# Fitting a helical minibinder to a strand-and-loop site on an L,D-transpeptidase domain

The site posed a problem of mixed chemistry. Exposed prolines and aliphatic side chains offered nonpolar surface, but an arginine and an aspartate lay among them, so a binder had to cover hydrocarbon while accommodating charge. The target was an L,D-TPase catalytic domain-containing protein from Hyphomicrobiales, and the binder was a 73-residue miniprotein. All structures and effects on binding were computed, and none was tested by experiment.

Target sequence: MKRSRVNVIRVFRSPLDHRRGRLEAGNLVIPCALGRSGTRRAKREGDGASPVGRFGILQAFYRPDRGPRPRTGLGLKPIRPGDGWSDDVRDRRYNRLVPLPCPTSHETMWRDDHLYDVVLDIAWNRSPIVKGRGSAIFLHLARPGFLPTEGCVAVDKRMIRRLLERIGPRTRIEIVG

Starting binder: ETVEEKVRKLNLKELRAVLADAMMIADIYGVKVDFVEDEEVLNNPEKFKEALIKSLKELAEKLEEKKRRKKRQ

Predicted structure:
Amino acid sequence: MKRSRVNVIRVFRSPLDHRRGRLEAGNLVIPCALGRSGTRRAKREGDGASPVGRFGILQAFYRPDRGPRPRTGLGLKPIRPGDGWSDDVRDRRYNRLVPLPCPTSHETMWRDDHLYDVVLDIAWNRSPIVKGRGSAIFLHLARPGFLPTEGCVAVDKRMIRRLLERIGPRTRIEIVG
Amino acid sequence: ETVEEKVRKLNLKELRAVLADAMMIADIYGVKVDFVEDEEVLNNPEKFKEALIKSLKELAEKLEEKKRRKKRQ
Repeated sequence: MKRSRVNVIRVFRSPLDHRRGRLEAGNLVIPCALGRSGTRRAKREGDGASPVGRFGILQAFYRPDRGPRPRTGLGLKPIRPGDGWSDDVRDRRYNRLVPLPCPTSHETMWRDDHLYDVVLDIAWNRSPIVKGRGSAIFLHLARPGFLPTEGCVAVDKRMIRRLLERIGPRTRIEIVG
Repeated sequence: ETVEEKVRKLNLKELRAVLADAMMIADIYGVKVDFVEDEEVLNNPEKFKEALIKSLKELAEKLEEKKRRKKRQ
């Protein structure tokens, strides 16, 4: 199989507003929203910052009820109504997918809004997982107006699917501080 | 703080980043903006700031004009 996928996606924060950025994936250049606290190298759970560094992209998730299956070189998993993601530092499953109902703090992956119609799992705090250093760092869809995230990277609906086409198992994302 | 006031505080590296950001937006929304290309200007902070502020105002005006056309349709 011939590879035309990018090796590194780079995210540059805007000098005019550190909660916004420019994402470059080869010749695809698109705007993104970043964390409400900007970017941080030594981020912690709840600090609202997008992590600075270069990370793997482990897999992608999608809502099978909200559009066609994305085309990508990543492993791809449909989101189910029972999918949660633990963000509770006292849970042994911290920063991992968990079945719902879940008695500890978590995100619900099957959202009522469109933010998680397509999600890329960025490998922040995954090898190894250290409790309290931040969880659920994704690339997902932007809110209207490109409002800041809680630490994720957010892009437009059309752009996320085009971005996925350029991503394979060796592709990394670098969030430049 | 206004965009102009922020731009005036930036160093050359940051000015180039703002230019790249603006060119990206112009391309995505399909508006034509006169962006500085002259390397002499791009290497002169005070000239660069003035050229960039002009381009950012033009971009904002053209984006707003495009919004008005869509709203009327």

In the starting model, binder Lys6 in helix 1, Leu10 in the following loop, and Glu14, Ala17 and Val18 in helix 2 gathered around the target's Pro15–Leu16 loop. Further along helix 2, Asp21, Met24 and Ile25 faced the target strands carrying Arg22 and Val29 to Pro31. Each variant was made from, and compared with, the best design so far, called the parent sequence.

## p.Ala17Glu and p.Asp21Tyr

The binder bearing p.Ala17Glu and p.Asp21Tyr was predicted to underperform the parent sequence. Ala17 had rested on target Pro15 and made a backbone hydrogen bond with target Arg22, while Asp21 formed a salt bridge to that arginine. In a different pose, Glu17 took over the bridge but lay near the like charge of target Glu24. Tyr21 packed against target Ser14, Pro15, Gly21 and Arg22, hydrogen-bonding to the last. Repulsion or the rearrangement may have outweighed these gains, and neither edit was kept.

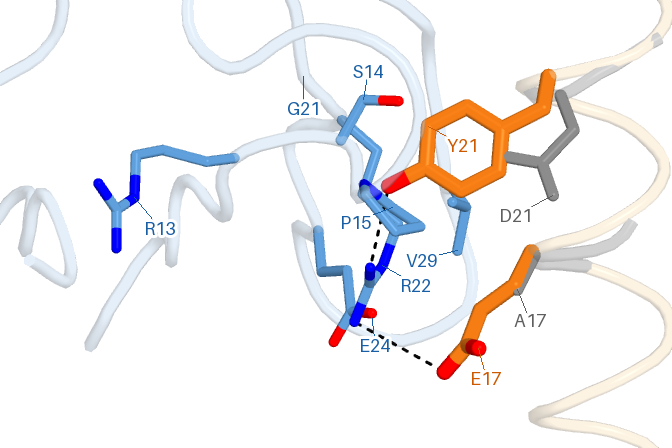
Edits p.Ala17Glu and p.Asp21Tyr near target Pro15, Arg22 and Glu24, with the old binder laid onto the new pose (old side chains gray, new ones orange, target residues blue). Throughout, dashed lines are the polar contacts of just the one model drawn; some don't hold up in repeat predictions, and the text doesn't count them.

## p.Glu14Ser and p.Ala20Ile

Carrying p.Glu14Ser and p.Ala20Ile, the binder was severely impaired in predicted binding. In helix 2, Glu14 had lain against target Pro15, and Ala20 had only grazed target Arg22. The variant could not be placed reliably on the target. Serine may have been too short to cover the proline, or branched isoleucine too bulky beside the arginine.

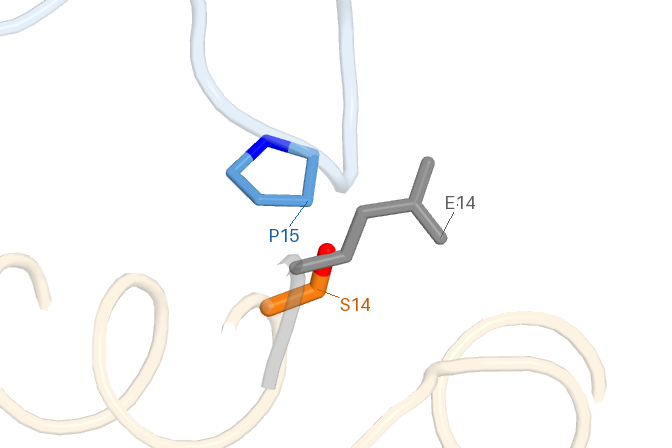
Edit p.Glu14Ser beside target Pro15.

## p.Ala20Trp and p.Met24Asp

For p.Ala20Trp with p.Met24Asp, the predicted call was greatly reduced binding. Met24 had reached from helix 2 across target Arg22, Val29, Ile30 and Pro31, and no dependable pose remained. Aspartate brought charge to a largely nonpolar patch, while tryptophan added a large ring near the arginine. Either could have been responsible.

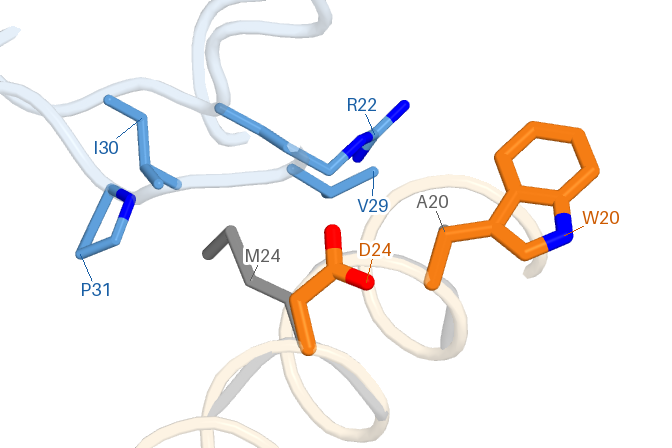
Edits p.Ala20Trp and p.Met24Asp laid onto the earlier design's pose, with target Arg22, Val29, Ile30 and Pro31.

## p.Met24Ile

With p.Met24Ile, binding was expected to fall far below that of the parent sequence. The model no longer settled on a pose. Since isoleucine is also hydrophobic, nonpolar character alone appeared insufficient. Methionine's long, flexible chain probably spanned target Arg22 and the Val29–Pro31 strand in a way that a shorter, β-branched one could not.

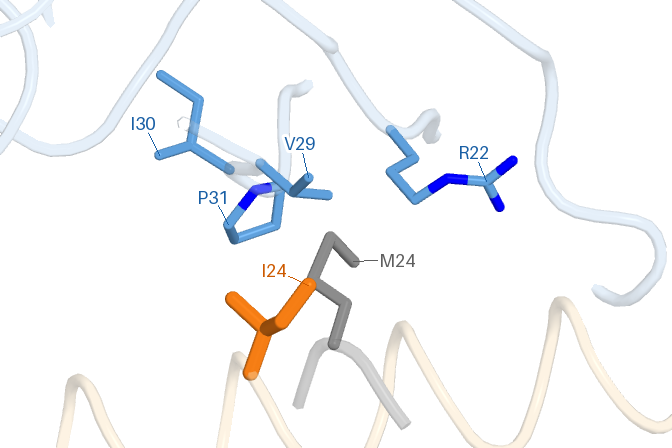
Edit p.Met24Ile facing target Arg22, Val29, Ile30 and Pro31.

## p.Lys6Met and p.Ala20Tyr

The variant with p.Lys6Met and p.Ala20Tyr was modeled to bind much less strongly than the parent sequence. Its placement was uncertain. Lys6 had packed against target Leu16 and hydrogen-bonded to its backbone, a bond that methionine's side chain cannot donate. Crowding by tyrosine near target Arg22 was also plausible, although position 20 was never changed alone.

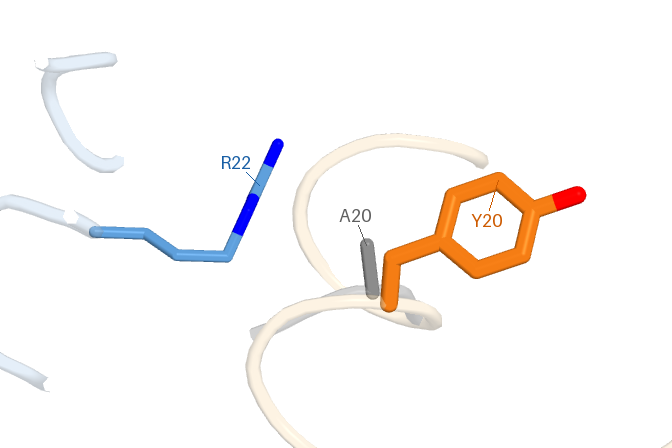
Edit p.Ala20Tyr laid onto the earlier design's pose, beside target Arg22.

## p.Ala17Leu and p.Asp21Pro

The variant combining p.Ala17Leu and p.Asp21Pro was predicted to lose much of its affinity. No trustworthy complex emerged. Leucine added bulk where Ala17 had sat close to target Pro15, and proline removed the carboxylate that paired with target Arg22. Lacking an amide hydrogen, proline may also have disrupted helix 2.

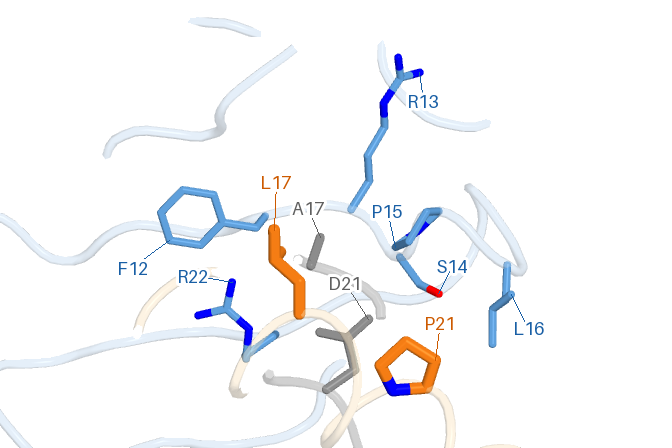
Edits p.Ala17Leu and p.Asp21Pro near target Pro15, Leu16 and Arg22.

## p.Ile25Pro

The binder bearing p.Ile25Pro fell far short of the parent sequence in predicted binding. Ile25 had made a hydrophobic contact with target Pro31, whereas the variant found no reliable position. Proline probably both shortened that reach and distorted the helix next to Met24.

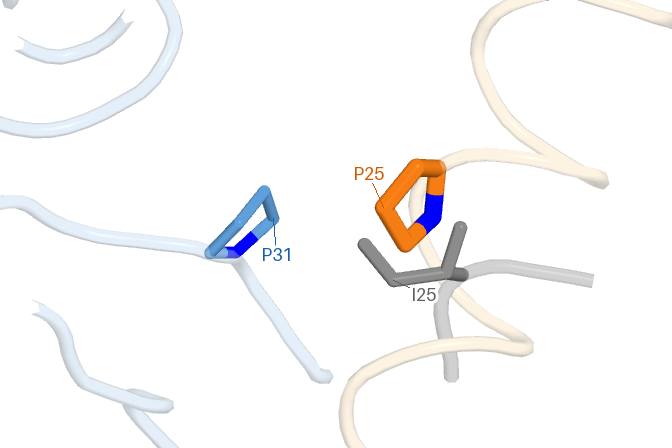
Edit p.Ile25Pro opposite target Pro31.

## p.Val3Ile

Carrying p.Val3Ile, the binder was essentially unchanged in predicted binding. Val3, early in helix 1, had merely brushed target Leu16, and the extra carbon of isoleucine let it pack there. This peripheral contact apparently added little, and the edit was not retained.

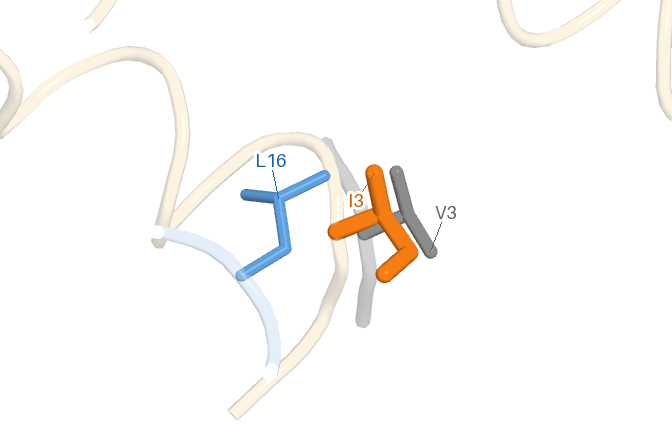
Edit p.Val3Ile beside target Leu16.

## p.Met24Asp

For p.Met24Asp alone, the predicted call was a large drop in binding. The pose was again unresolved, so this edit could do the damage without tryptophan at position 20. A short carboxylate presumably could not replace methionine over target Val29, Ile30 and Pro31, even with the positive charge of target Arg22 nearby.

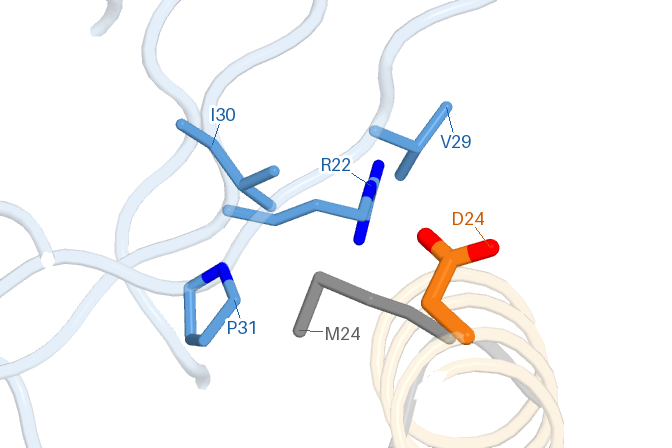
Edit p.Met24Asp laid onto the earlier design's pose, with target Arg22, Val29, Ile30 and Pro31.

## p.Val7Ile and p.Met23Lys

With p.Val7Ile and p.Met23Lys, binding was expected to increase relative to the parent sequence. The contacts did not explain why. Position 7 in helix 1 only skimmed target Leu16 before and after, and position 23 in helix 2 had no persistent target contact with either residue. An effect on the binder's own fold or charge was possible, but neither edit could be credited separately. Both entered the parent sequence.

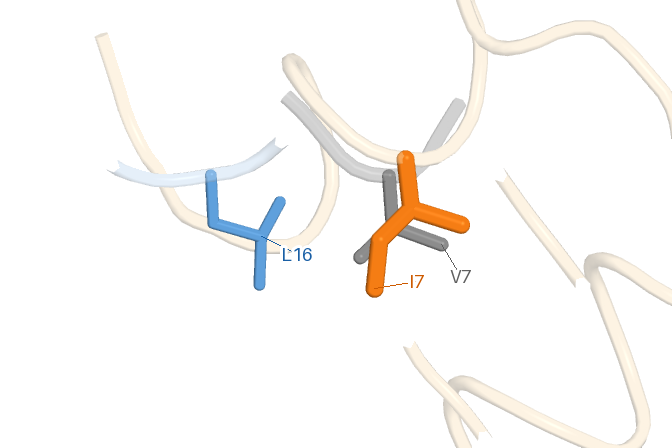
Edit p.Val7Ile near target Leu16.

## p.Glu14Gln and p.Ala17Asp

The variant with p.Glu14Gln and p.Ala17Asp was modeled to bind about as strongly as the new parent sequence. Both positions stayed against target Pro15, and Asp17 added a salt bridge and a backbone hydrogen bond with target Arg22. The cost of stripping water from a carboxylate may have offset the new pairing. Neither edit was carried forward.

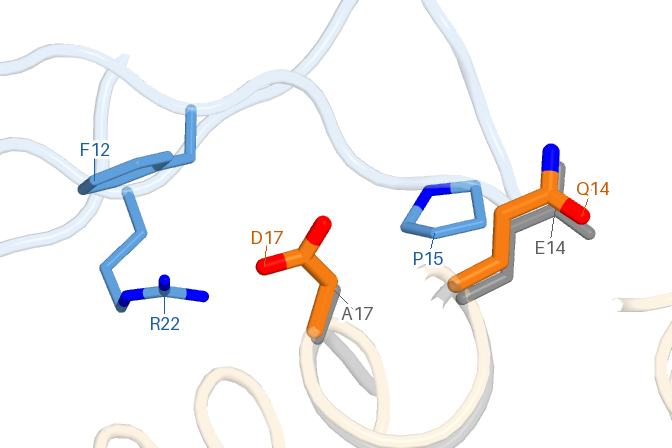
Edits p.Glu14Gln and p.Ala17Asp near target Phe12, Pro15 and Arg22.

## p.Lys6Phe and p.Val18Asp

The variant combining p.Lys6Phe and p.Val18Asp was predicted to suffer a large loss of affinity. It yielded no credible pose. Phenylalanine could not supply lysine's hydrogen bond to the backbone of target Leu16, and aspartate put a charge where Val18 had nestled against target Pro15 and Leu16. Their separate costs remained unknown.

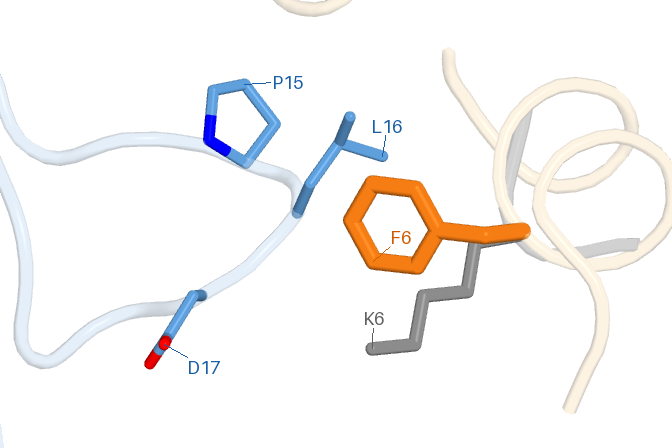
Edit p.Lys6Phe laid onto the earlier design's pose, near target Pro15, Leu16 and Asp17.

## p.Glu14Gln

The binder bearing p.Glu14Gln alone was predicted to perform like the parent sequence. Glutamine lay against target Pro15 just as glutamate had, suggesting that this contact used the methylene groups they share and did not need the charge. The parent sequence kept Glu14.

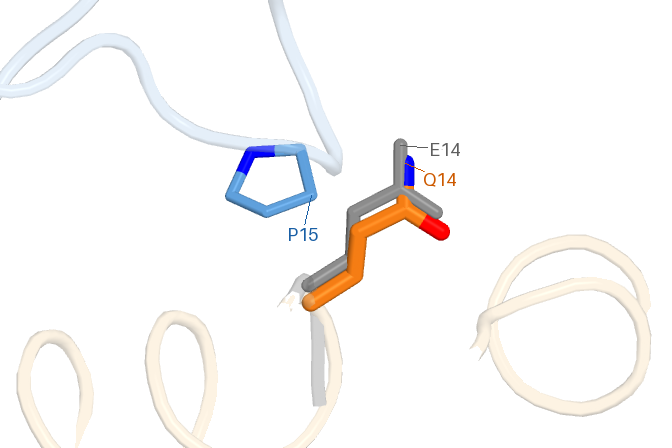
Edit p.Glu14Gln beside target Pro15.

## p.Leu10Ile and p.Val18Tyr

Carrying p.Leu10Ile and p.Val18Tyr, the binder was badly impaired in predicted binding. Leu10, in the loop, and Val18 had both touched target Pro15, with Val18 also meeting target Leu16. The variant's position could not be established. Tyrosine may have overfilled a valine-sized space, although the altered branching at position 10 could also have mattered.

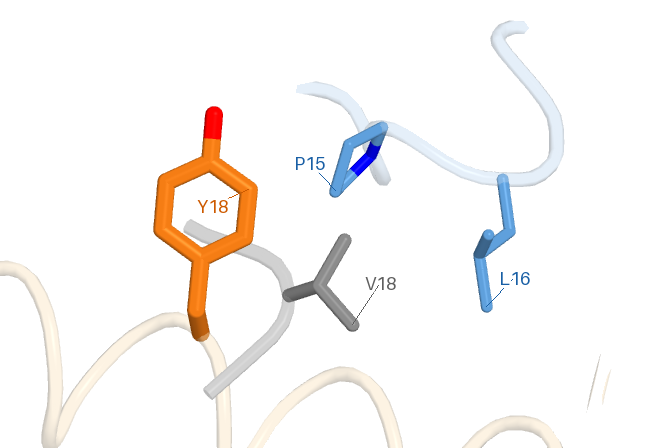
Edit p.Val18Tyr facing target Pro15 and Leu16.

## p.Ala17Trp

For p.Ala17Trp, the predicted call was reduced binding. Where alanine had packed only against target Pro15, tryptophan covered target Arg13, Ser14, Pro15, Gly21 and Arg22, with a backbone hydrogen bond to the last. The pose shifted: binder Val3 reached target Leu16, and binder Ile28 gained packing with target Asp156 and a backbone hydrogen bond with target Arg158. However, binder Met24 lost target Ile30. The ring seemed to buy its contacts at the expense of the existing fit, and it was not kept.

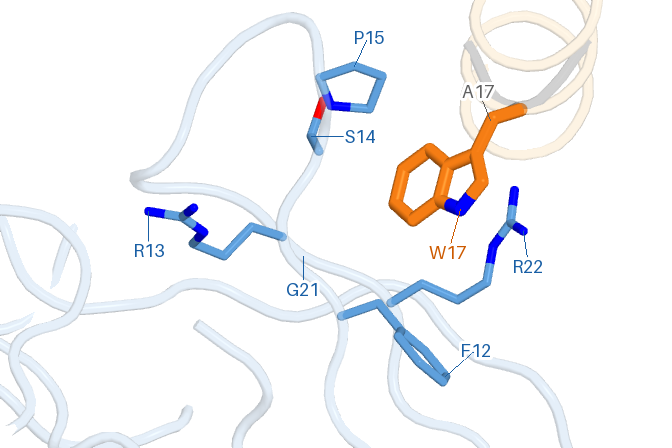
Edit p.Ala17Trp with the old binder laid onto the new pose, near target Arg13, Ser14, Pro15, Gly21 and Arg22.

## p.Ile28His

With p.Ile28His, binding was expected to rise above that of the parent sequence. Ile28, further along helix 2, had packed against target Pro31. Histidine preserved that contact and also reached target Asp156. Its flat, polar ring plausibly suited the boundary between a proline and a carboxylate, although no hydrogen bond or salt bridge was identified. The edit was retained.

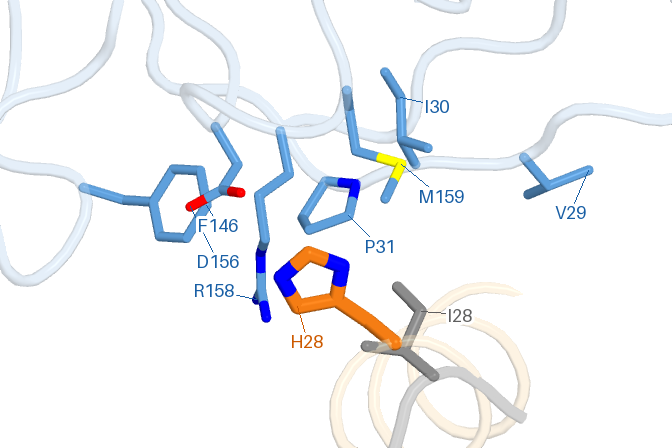
Edit p.Ile28His near target Pro31, Phe146 and Asp156.

## The resulting design

The best design carried p.Val7Ile, p.Met23Lys and p.Ile28His. It was predicted to bind better than the starting binder, with a confidently modeled interface that kept the original contacts, brought Ala20 against target Arg22 and extended to target Asp156.

Final binder: ETVEEKIRKLNLKELRAVLADAKMIADHYGVKVDFVEDEEVLNNPEKFKEALIKSLKELAEKLEEKKRRKKRQ

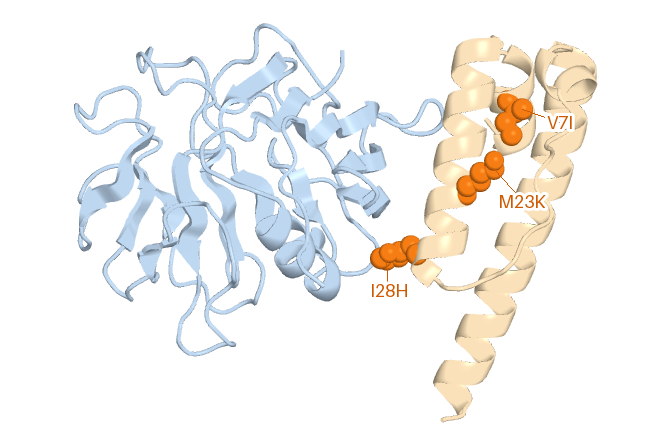
The whole final complex, with the target pale blue, the binder pale orange and the side chains that differed from the start as orange spheres.

## What the predictions favored at this site

On the target strands, the predictions favored a long, flexible, nonpolar side chain at binder position 24, where neither isoleucine nor aspartate could replace methionine. Binder Ile25 supplied hydrophobic cover for target Pro31, and His28 was preferred to isoleucine where that proline adjoined target Asp156.

Around target Pro15 and Leu16, they favored keeping binder Lys6 as a hydrogen-bond donor and Leu10 and Val18 as aliphatic packing, though these were changed only in pairs. Position 14 accepted glutamate or glutamine. Near target Arg22, the best models had a carboxylate at binder position 21, a small residue at 17 and alanine at 20, with the evidence for 20 and 21 again coming from paired edits. Binder Ile7 and Lys23 were favored together, for reasons the interface did not reveal.

The changes to avoid were proline within helix 2, charge on the nonpolar patches, and bulky side chains where helix 2 ran close to the target. Added contacts did not reliably improve predicted binding, particularly when they came with a change of pose.